Biochemist: The target is a CheX-like chemotaxis phosphatase domain protein from Magnetococcaceae, with this sequence: MDKDALINALKATVPEVMGTMAWAEVGYAGEEHHDTLTLDQEVGGLIRLLGENEEGLVGISCNKRIASELVSRIVGLSVDELLAEDLIDGVAELTNMICGGMKTKAEMKHLDLSPPVAIIGGSYIAQWKTLNGSEVLTFLLEGENFHVHLSL

The starting design is a 67-residue minibinder: EKQEIIALVGGIRFKIEKEDDVIRIKLDKDSEFFDLELVEKYRDEIADVAYAFFGGDDYDIFFEIED

Backbone model:
């Protein structure tokens, strides 16, 4: 899998998903390398990428306020109406939409995507071991960070 | 850990608790697609989430159905 192609696809897909599904304007703040894939925000999502002879990971992470606003818009409920199950289901779907859009924009039709993992907690650190670390893309959404993690 | 972490894999919701070297996966039987066959299908993926929280695979994992 071509890491630069996937990063470029993510940089296009995240604003598109946020704009079309949640009416949210998104800026891009940059990219950092990390030694592991770490989810340590209140909300996380993860999908495993299954290529021909390799695997990758894509994660999302953000605080609960932003996740609730995004999910409420995606499912057509007010934030007051969201149940915990609505939120976690919506985080899983958001992860799906981002990874699916990434796959399409990178033109990787043969790339298989695992079912999404979604995580909601107040304070946690979840780490996946990686062969080559991860790249963390930071997006700005309503004054808050929305992170996308890529490991190949 | 006292603050509960809610996770979802394959449509199955669960909570993760650790006591000493034992991890307990408490499955939510009210999950929309709850089915013991589906739990078996995603058993390794659910365990991987638990391992990610506690930094390794040296733990014994027990699956329970939470009422």
């Amino acid at each position: 899998m071509d890491k630069d192609a996937l990063i470029n696809a993510l940089k296009a897909t995240v604003p598109e998903v946020m704009g079309t599904m949640a009416w949210a304007e998104v800026g891009y703040a940059g990219e950092e390398h990390h030694d592991t894939l770490t989810l340590d925000q209140e909300v996380g999502g993860l999908i495993r990428l299954l290529g021909e002879n390799e695997e990758g990971l894509v994660g999302i992470s953000c605080n609960k306020r932003i996740a609730s606003e995004l999910v409420s818009r995606i499912v057509g409920l007010s934030v007051d109406e969201l149940l915990a199950e609505d939120l976690i289901d919506g985080v899983a779907e958001l992860t799906n939409m981002i990874c699916g859009g990434m796959k399409t924009k990178a033109e990787m039709k043969h790339l298989d995507l695992s079912p999404p993992v979604a995580i909601i907690g107040g304070s946690y650190i979840a780490q996946w071991k990686t062969l080559n670390g991860s790249e963390v893309l930071t997006f700005l959404l309503e004054g808050e960070n929305f992170h996308v993690h890529l490991s190949l | 850990e006292k603050q509960e972490i809610i996770a979802l894999v394959g449509g199955i919701r669960f909570k993760i608790e650790k006591e000493d070297d034992v991890i307990r996966i408490k499955l939510d039987k009210d999950s929309e697609f709850f089915d013991l066959e589906l739990v078996e299908k995603y058993r390794d993926e659910i365990a991987d989430v638990a391992y990610a929280f506690f930094g390794g695979d040296d733990y014994d994992i027990f699956f329970e159905i939470e009422d």

How does it sit?

Structural biologist: Every structure and binding outcome here is a computer prediction, not a measurement. Residues numbered 84 and above are the target's; lower numbers are the binder's unless specified.

The binder's first strand pairs with a target strand through backbone hydrogen bonds, Ile6 to Ile120 and Leu8 to Ala118. Ile6, Leu8 and Arg13 rest against Ile88 on a target helix. The binder's own helix, including Val49, Ala52 and Phe53, covers Val117, Ile119 and the stretch from Tyr124 to Trp128.

Biochemist: The first round is Phe53Val. Phe53 packs against Ile119, Tyr124 and Ala126. How would the variant fare?

Structural biologist: Likely better than the start, so it becomes the parent sequence, our running best. Val53 only grazes those residues, but Val49 now reaches Ile119, Arg13 forms a salt bridge with Asp89, and Glu32 no longer sits near that like charge. A smaller side chain may let the binder settle more comfortably.

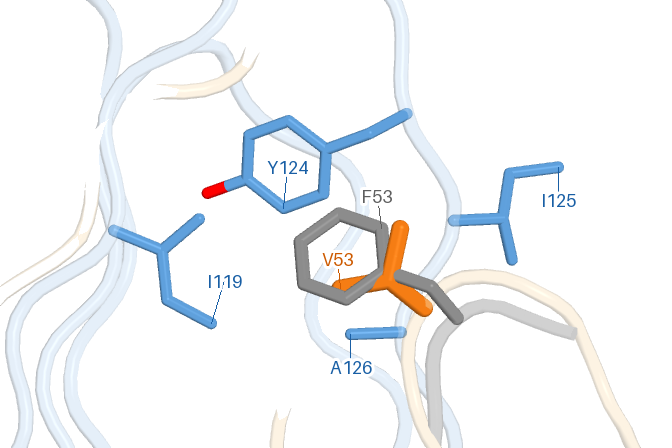
Phe53Val beside Ile119, Tyr124 and Ala126, with the old side chain gray, the new one orange and target residues blue. Only one of the repeated predictions is pictured each time, with dashes for its possible hydrogen bonds; the text counts only contacts that most of the models share.

Biochemist: Ile5 lies against Tyr124. What does Ile5Ala do to binding strength?

Structural biologist: It is predicted to decrease, so Ile5 stays. Alanine just brushes Ile119 through Gly121, and Asp48 loses a hydrogen bond to Trp128. Val53 packs closer, but apparently cannot replace the lost hydrophobic bulk.

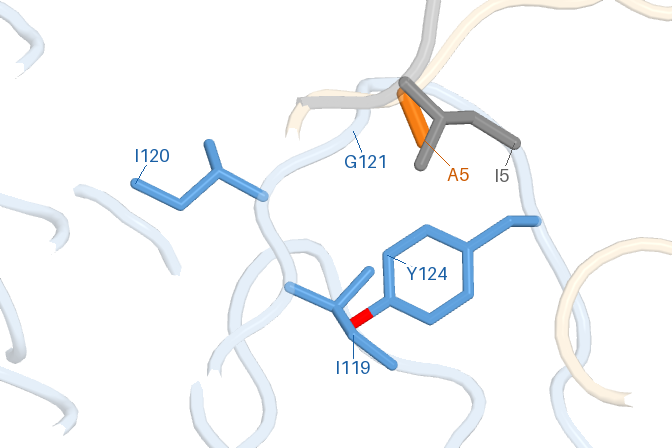
Ile5Ala near Ile119 and Tyr124.

Biochemist: Leu8 touches Ile88, Asp89 and Ala92. Where does Leu8Tyr land?

Structural biologist: Below the parent sequence, in the prediction. Tyrosine keeps those contacts and adds Ala118, so contacts alone don't explain it. The ring may be too bulky between helix and strand.

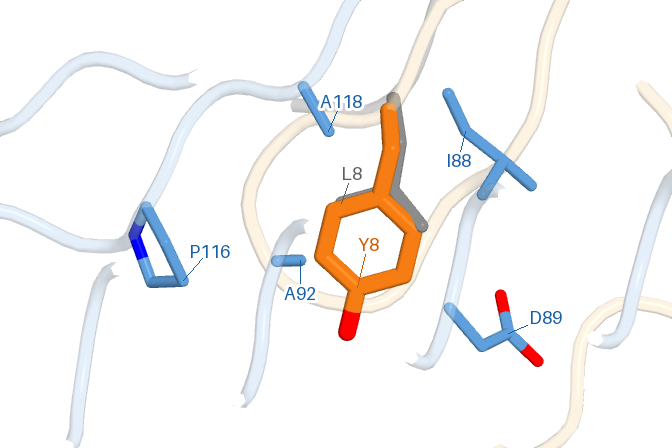
Leu8Tyr among Ile88, Asp89, Ala92 and Ala118.

Biochemist: Suppose Leu8Asn comes with Arg13Glu, where arginine packs on Glu85 and Ile88 and pairs with Asp89. Which way would binding move?

Structural biologist: Sharply downward, most likely. Asn8 retains its backbone bond but packs only on Ile88, while Glu13 loses the salt bridge and approaches Glu85. Repulsion from this acidic helix is plausible, though either substitution could contribute.

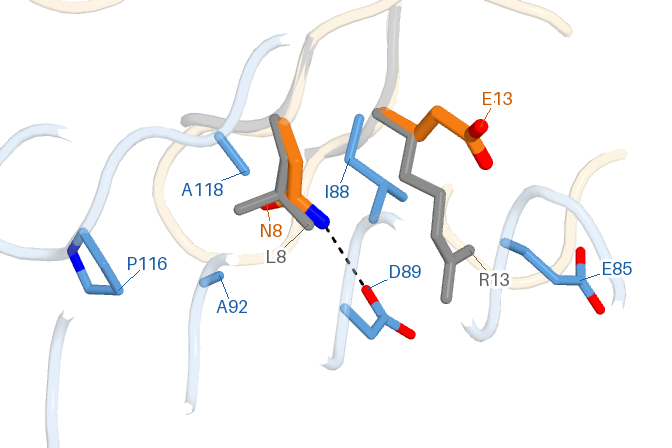
Leu8Asn and Arg13Glu facing Glu85, Ile88 and Asp89.

Biochemist: Val9 rests on Val117. Is Val9Ile expected to increase affinity?

Structural biologist: No, a decrease is expected, and Val9 stays. Isoleucine packs on the same residue and finds no new partner, leaving the cause unclear.

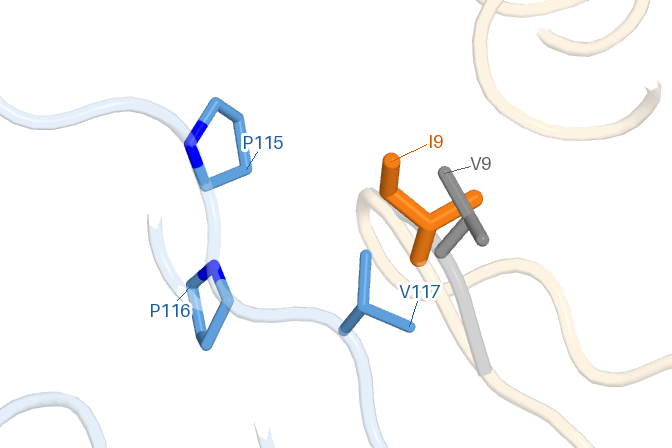
Val9Ile beside Pro115 and Val117.

Biochemist: Back to the two residues against the Ile88 helix: does Leu8Gln with Arg13Lys make the binder stickier?

Structural biologist: No, it is modelled as about equally sticky and isn't carried forward. Gln8 gives up Asp89 and Ala92, as asparagine did, but Lys13 preserves the salt bridge. That suggests charge at 13 mattered in the earlier pair.

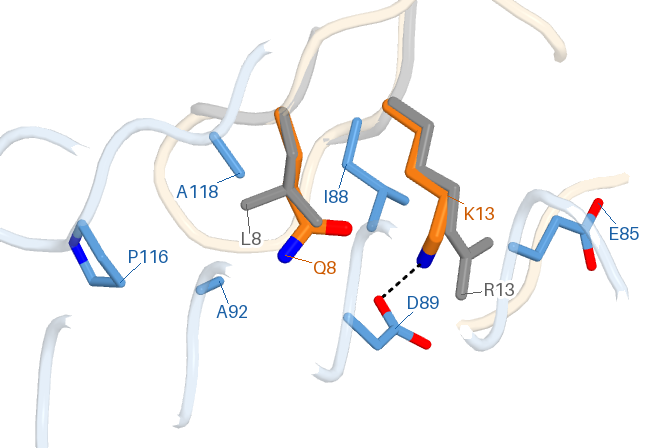
Leu8Gln and Arg13Lys facing Glu85, Ile88 and Asp89.

Biochemist: Asp48 hydrogen-bonds to Trp128. How would Asp48Asn fare?

Structural biologist: Likely on par with the parent sequence, which stands. Asn48 has no steady target contact, so that bond seems dispensable.

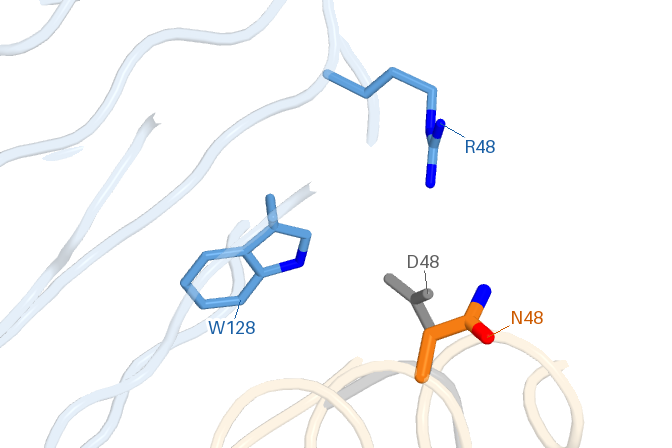
Binder Asp48Asn near the target's Arg48 and Trp128.

Biochemist: What is the impact of Glu4Asp with Val9Tyr? Glu4 skims Gly121, and Val9 sits on Val117.

Structural biologist: Predicted binding strengthens, and both enter the parent sequence. Tyr9 spans Val117 and Pro115, while Tyr42 leaves that proline and Asp48 loses its bond to Trp128. Asp4 makes only glancing contacts. Aromatic rings pack well on proline, which points to Tyr9, but neither substitution is isolated.

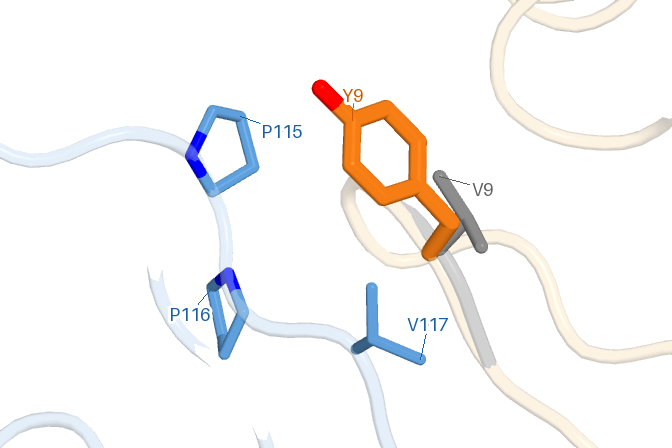
Val9Tyr beside Pro115 and Val117.

Biochemist: Leu8 now packs against Ile88 and Asp89. Where does Leu8Ile land?

Structural biologist: On par in the prediction, so leucine stays. Isoleucine keeps both contacts and the backbone bond, and adds Ala118; elsewhere Ala7 meets Ile119 and Asp28 nears the like-charged Glu85. A similarly sized side chain appears acceptable.

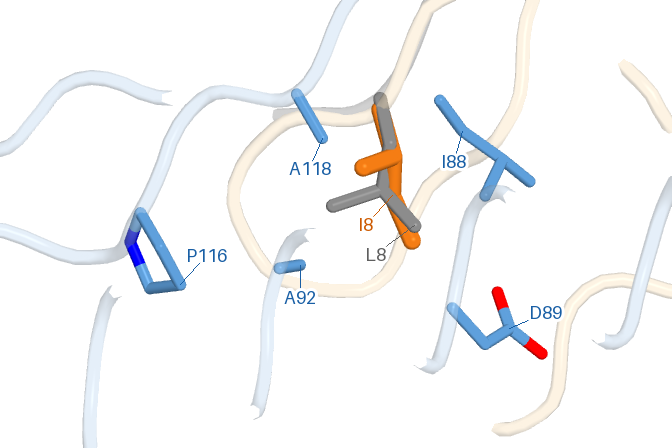
Leu8Ile among Ile88, Asp89 and Ala118.

Biochemist: Ile5 now lightly touches Ile119, Ile120 and Tyr124, while Tyr9 covers Pro115 and Val117. Which way would Ile5Tyr with Tyr9Phe move binding?

Structural biologist: Far downward, most likely. Phe9 keeps both partners, and Tyr5 packs on Gly121 and Tyr124 and hydrogen-bonds to the Ser123 backbone. Those contacts don't account for the drop, and the two substitutions can't be separated.

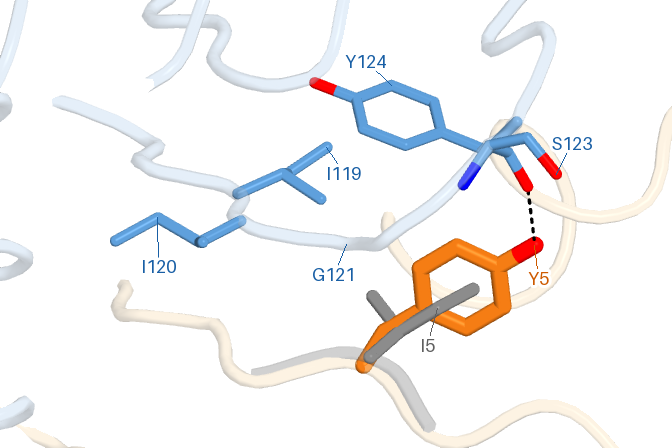
Ile5Tyr near Gly121, Ser123 and Tyr124.

Biochemist: Is Ile5Ala with Arg13Tyr expected to raise affinity? They replace that light contact near Tyr124 and the arginine paired with Asp89.

Structural biologist: No, a decrease is expected. Tyr13 trades the salt bridge for a hydrogen bond, Ala5 only skims the target, and Val49 leaves Ile119. Ile5Ala was already unfavorable alone, so tyrosine's share is uncertain.

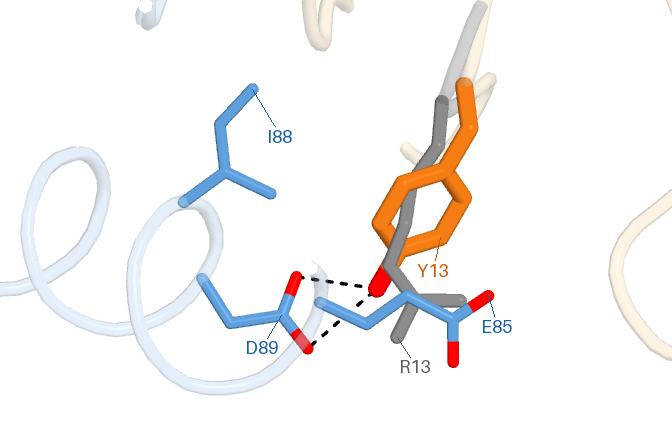
Arg13Tyr beside Glu85, Ile88 and Asp89.

Biochemist: Does Arg13Tyr make it stickier alongside Asp4Thr, where aspartate brushes Ile120 through Gly122?

Structural biologist: No, it is computed to be less sticky. Thr4 has no steady contact, and Tyr13 packs on Glu85 and Ile88 without bonding to Asp89. Ser31 and Phe33 gain contacts with Glu85, evidently not enough. Both Tyr13 variants lack the salt bridge, a plausible shared cause.

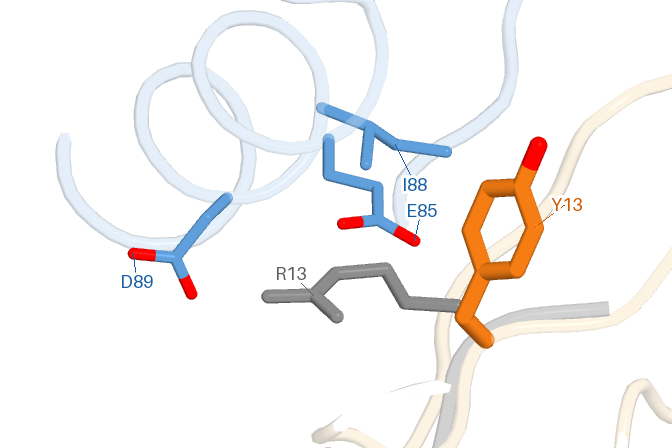
Arg13Tyr against Glu85 and Ile88, with Asp89 nearby.

Biochemist: Ala52 has a backbone bond to Gln127 and packs on Trp128, while Val53 grazes Ile119 and Tyr124 through Ala126. How would Ala52Thr with Val53Arg fare?

Structural biologist: Likely far worse. The prediction finds no reliable bound arrangement, so there are no new contacts to interpret. Larger polar side chains may not fit this close, mostly hydrophobic surface.

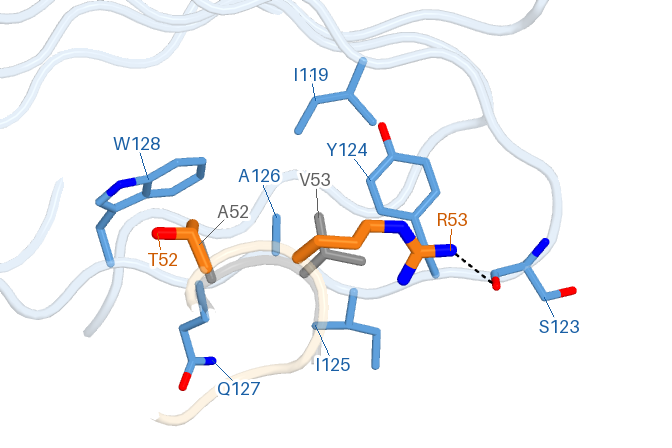
Ala52Thr and Val53Arg near Ile119 and Tyr124 through Trp128.

Biochemist: What do Gln3Glu and Ile5Gln do together? Gln3 brushes Ser123, and Ile5 lies loosely by Ile119, Ile120 and Tyr124.

Structural biologist: Predicted binding strength falls steeply. Glu3 makes no steady contact, and Gln5 packs only on Tyr124. Position 5 may need isoleucine's shape and hydrophobicity, though the added charge could also matter.

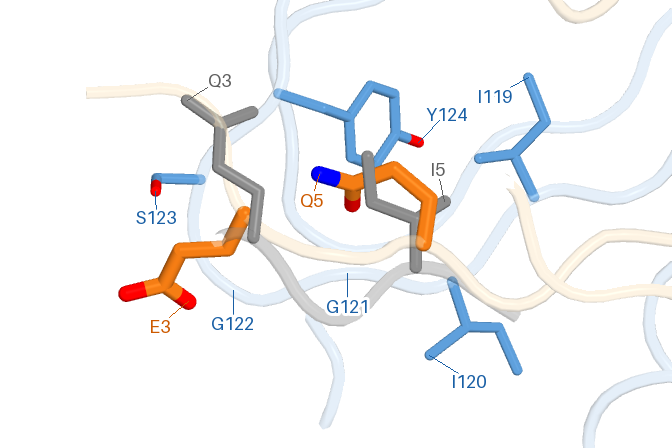
Ile5Gln and Gln3Glu near Ile119, Ser123 and Tyr124.

Biochemist: Ile6 packs on Ile88 and bonds to the Ile120 backbone; Ala7 skims Ile88, Ala118 and Ile119. Where does Ile6Arg with Ala7Gln land?

Structural biologist: Far below the parent sequence, as modelled. Arg6 still meets Ile88 but loses the backbone bond, and Gln7 has no steady contact. Two long polar side chains probably disturb the strand pairing.

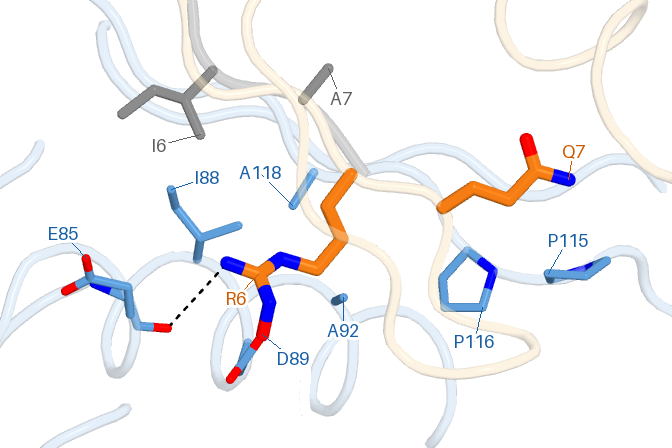
Ile6Arg and Ala7Gln near Ile88 and Ala118, with the old binder overlaid on the new pose.

Biochemist: Suppose Ile6, on Ile88, undergoes Ile6Met, together with Asp30Asn in a loop with no steady target contact. Which way would binding move?

Structural biologist: Upward, most likely, and both join the parent sequence. Met6 keeps Ile88 and the backbone bond while reaching Ala84 and Glu85. Its flexible nonpolar chain seems to suit the helix surface. Asn30 remains out of contact, but removing a negative charge could also help.

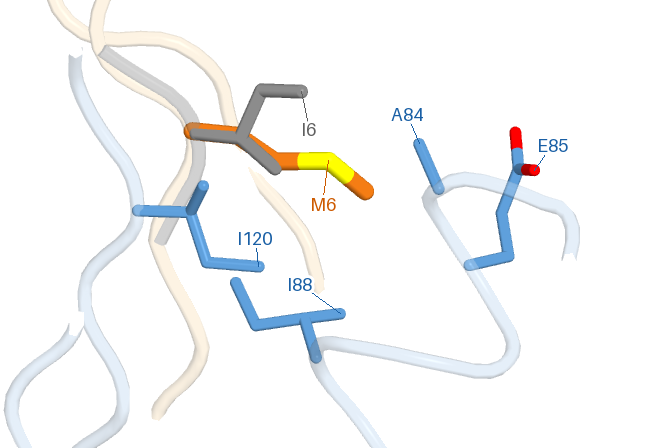
Ile6Met among Ala84, Glu85, Ile88 and Ile120.

Biochemist: Is Ile5Ala with Ala7Val expected to increase affinity? Both old residues lightly touch the target around Ile119.

Structural biologist: No, a decrease is expected. Both contacts remain light, and although Val53 packs on Tyr124, Val49 leaves Ile119. This fits the earlier Ile5Ala results; valine's own effect is unknown.

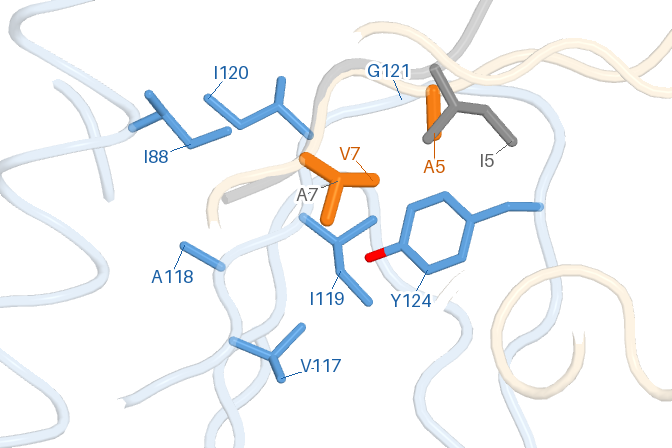
Ile5Ala and Ala7Val near Ala118, Ile119 and Tyr124.

Biochemist: Which design is best overall?

Structural biologist: The one carrying Glu4Asp, Ile6Met, Val9Tyr, Asp30Asn and Phe53Val. It has a confidently modelled interface and is predicted to bind far better than the start: EKQDIMALYGGIRFKIEKEDDVIRIKLDKNSEFFDLELVEKYRDEIADVAYAVFGGDDYDIFFEIED

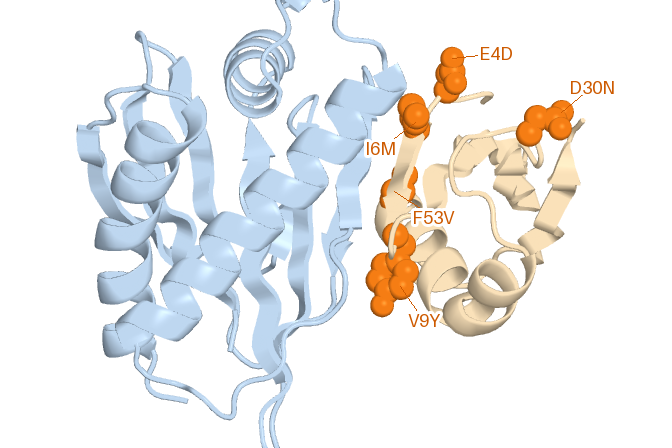
The final complex, with the target pale blue, the binder pale orange and side chains that differ from the start as orange spheres.

Biochemist: So what does this target want from a binder?

Structural biologist: The predictions favor a strand paired to Ala118 and Ile120, with methionine at 6 and a medium-sized side chain such as leucine or isoleucine at 8 against Ile88. They favor tyrosine at 9 over Pro115 and Val117, and arginine or perhaps lysine at 13 opposite Asp89. On the binder's helix, they favor compact nonpolar residues: Val49 on Val117 and Ile119, Ala52 against Gln127 and Trp128, and valine at 53.

Keep Ile5 despite its light contacts, since every variant replacing it is predicted to bind worse. Avoid tyrosine at 8 and isoleucine at 9. On the less certain evidence of paired substitutions, also avoid losing the positive charge at 13 or putting larger polar side chains at 6, 7, 52 and 53.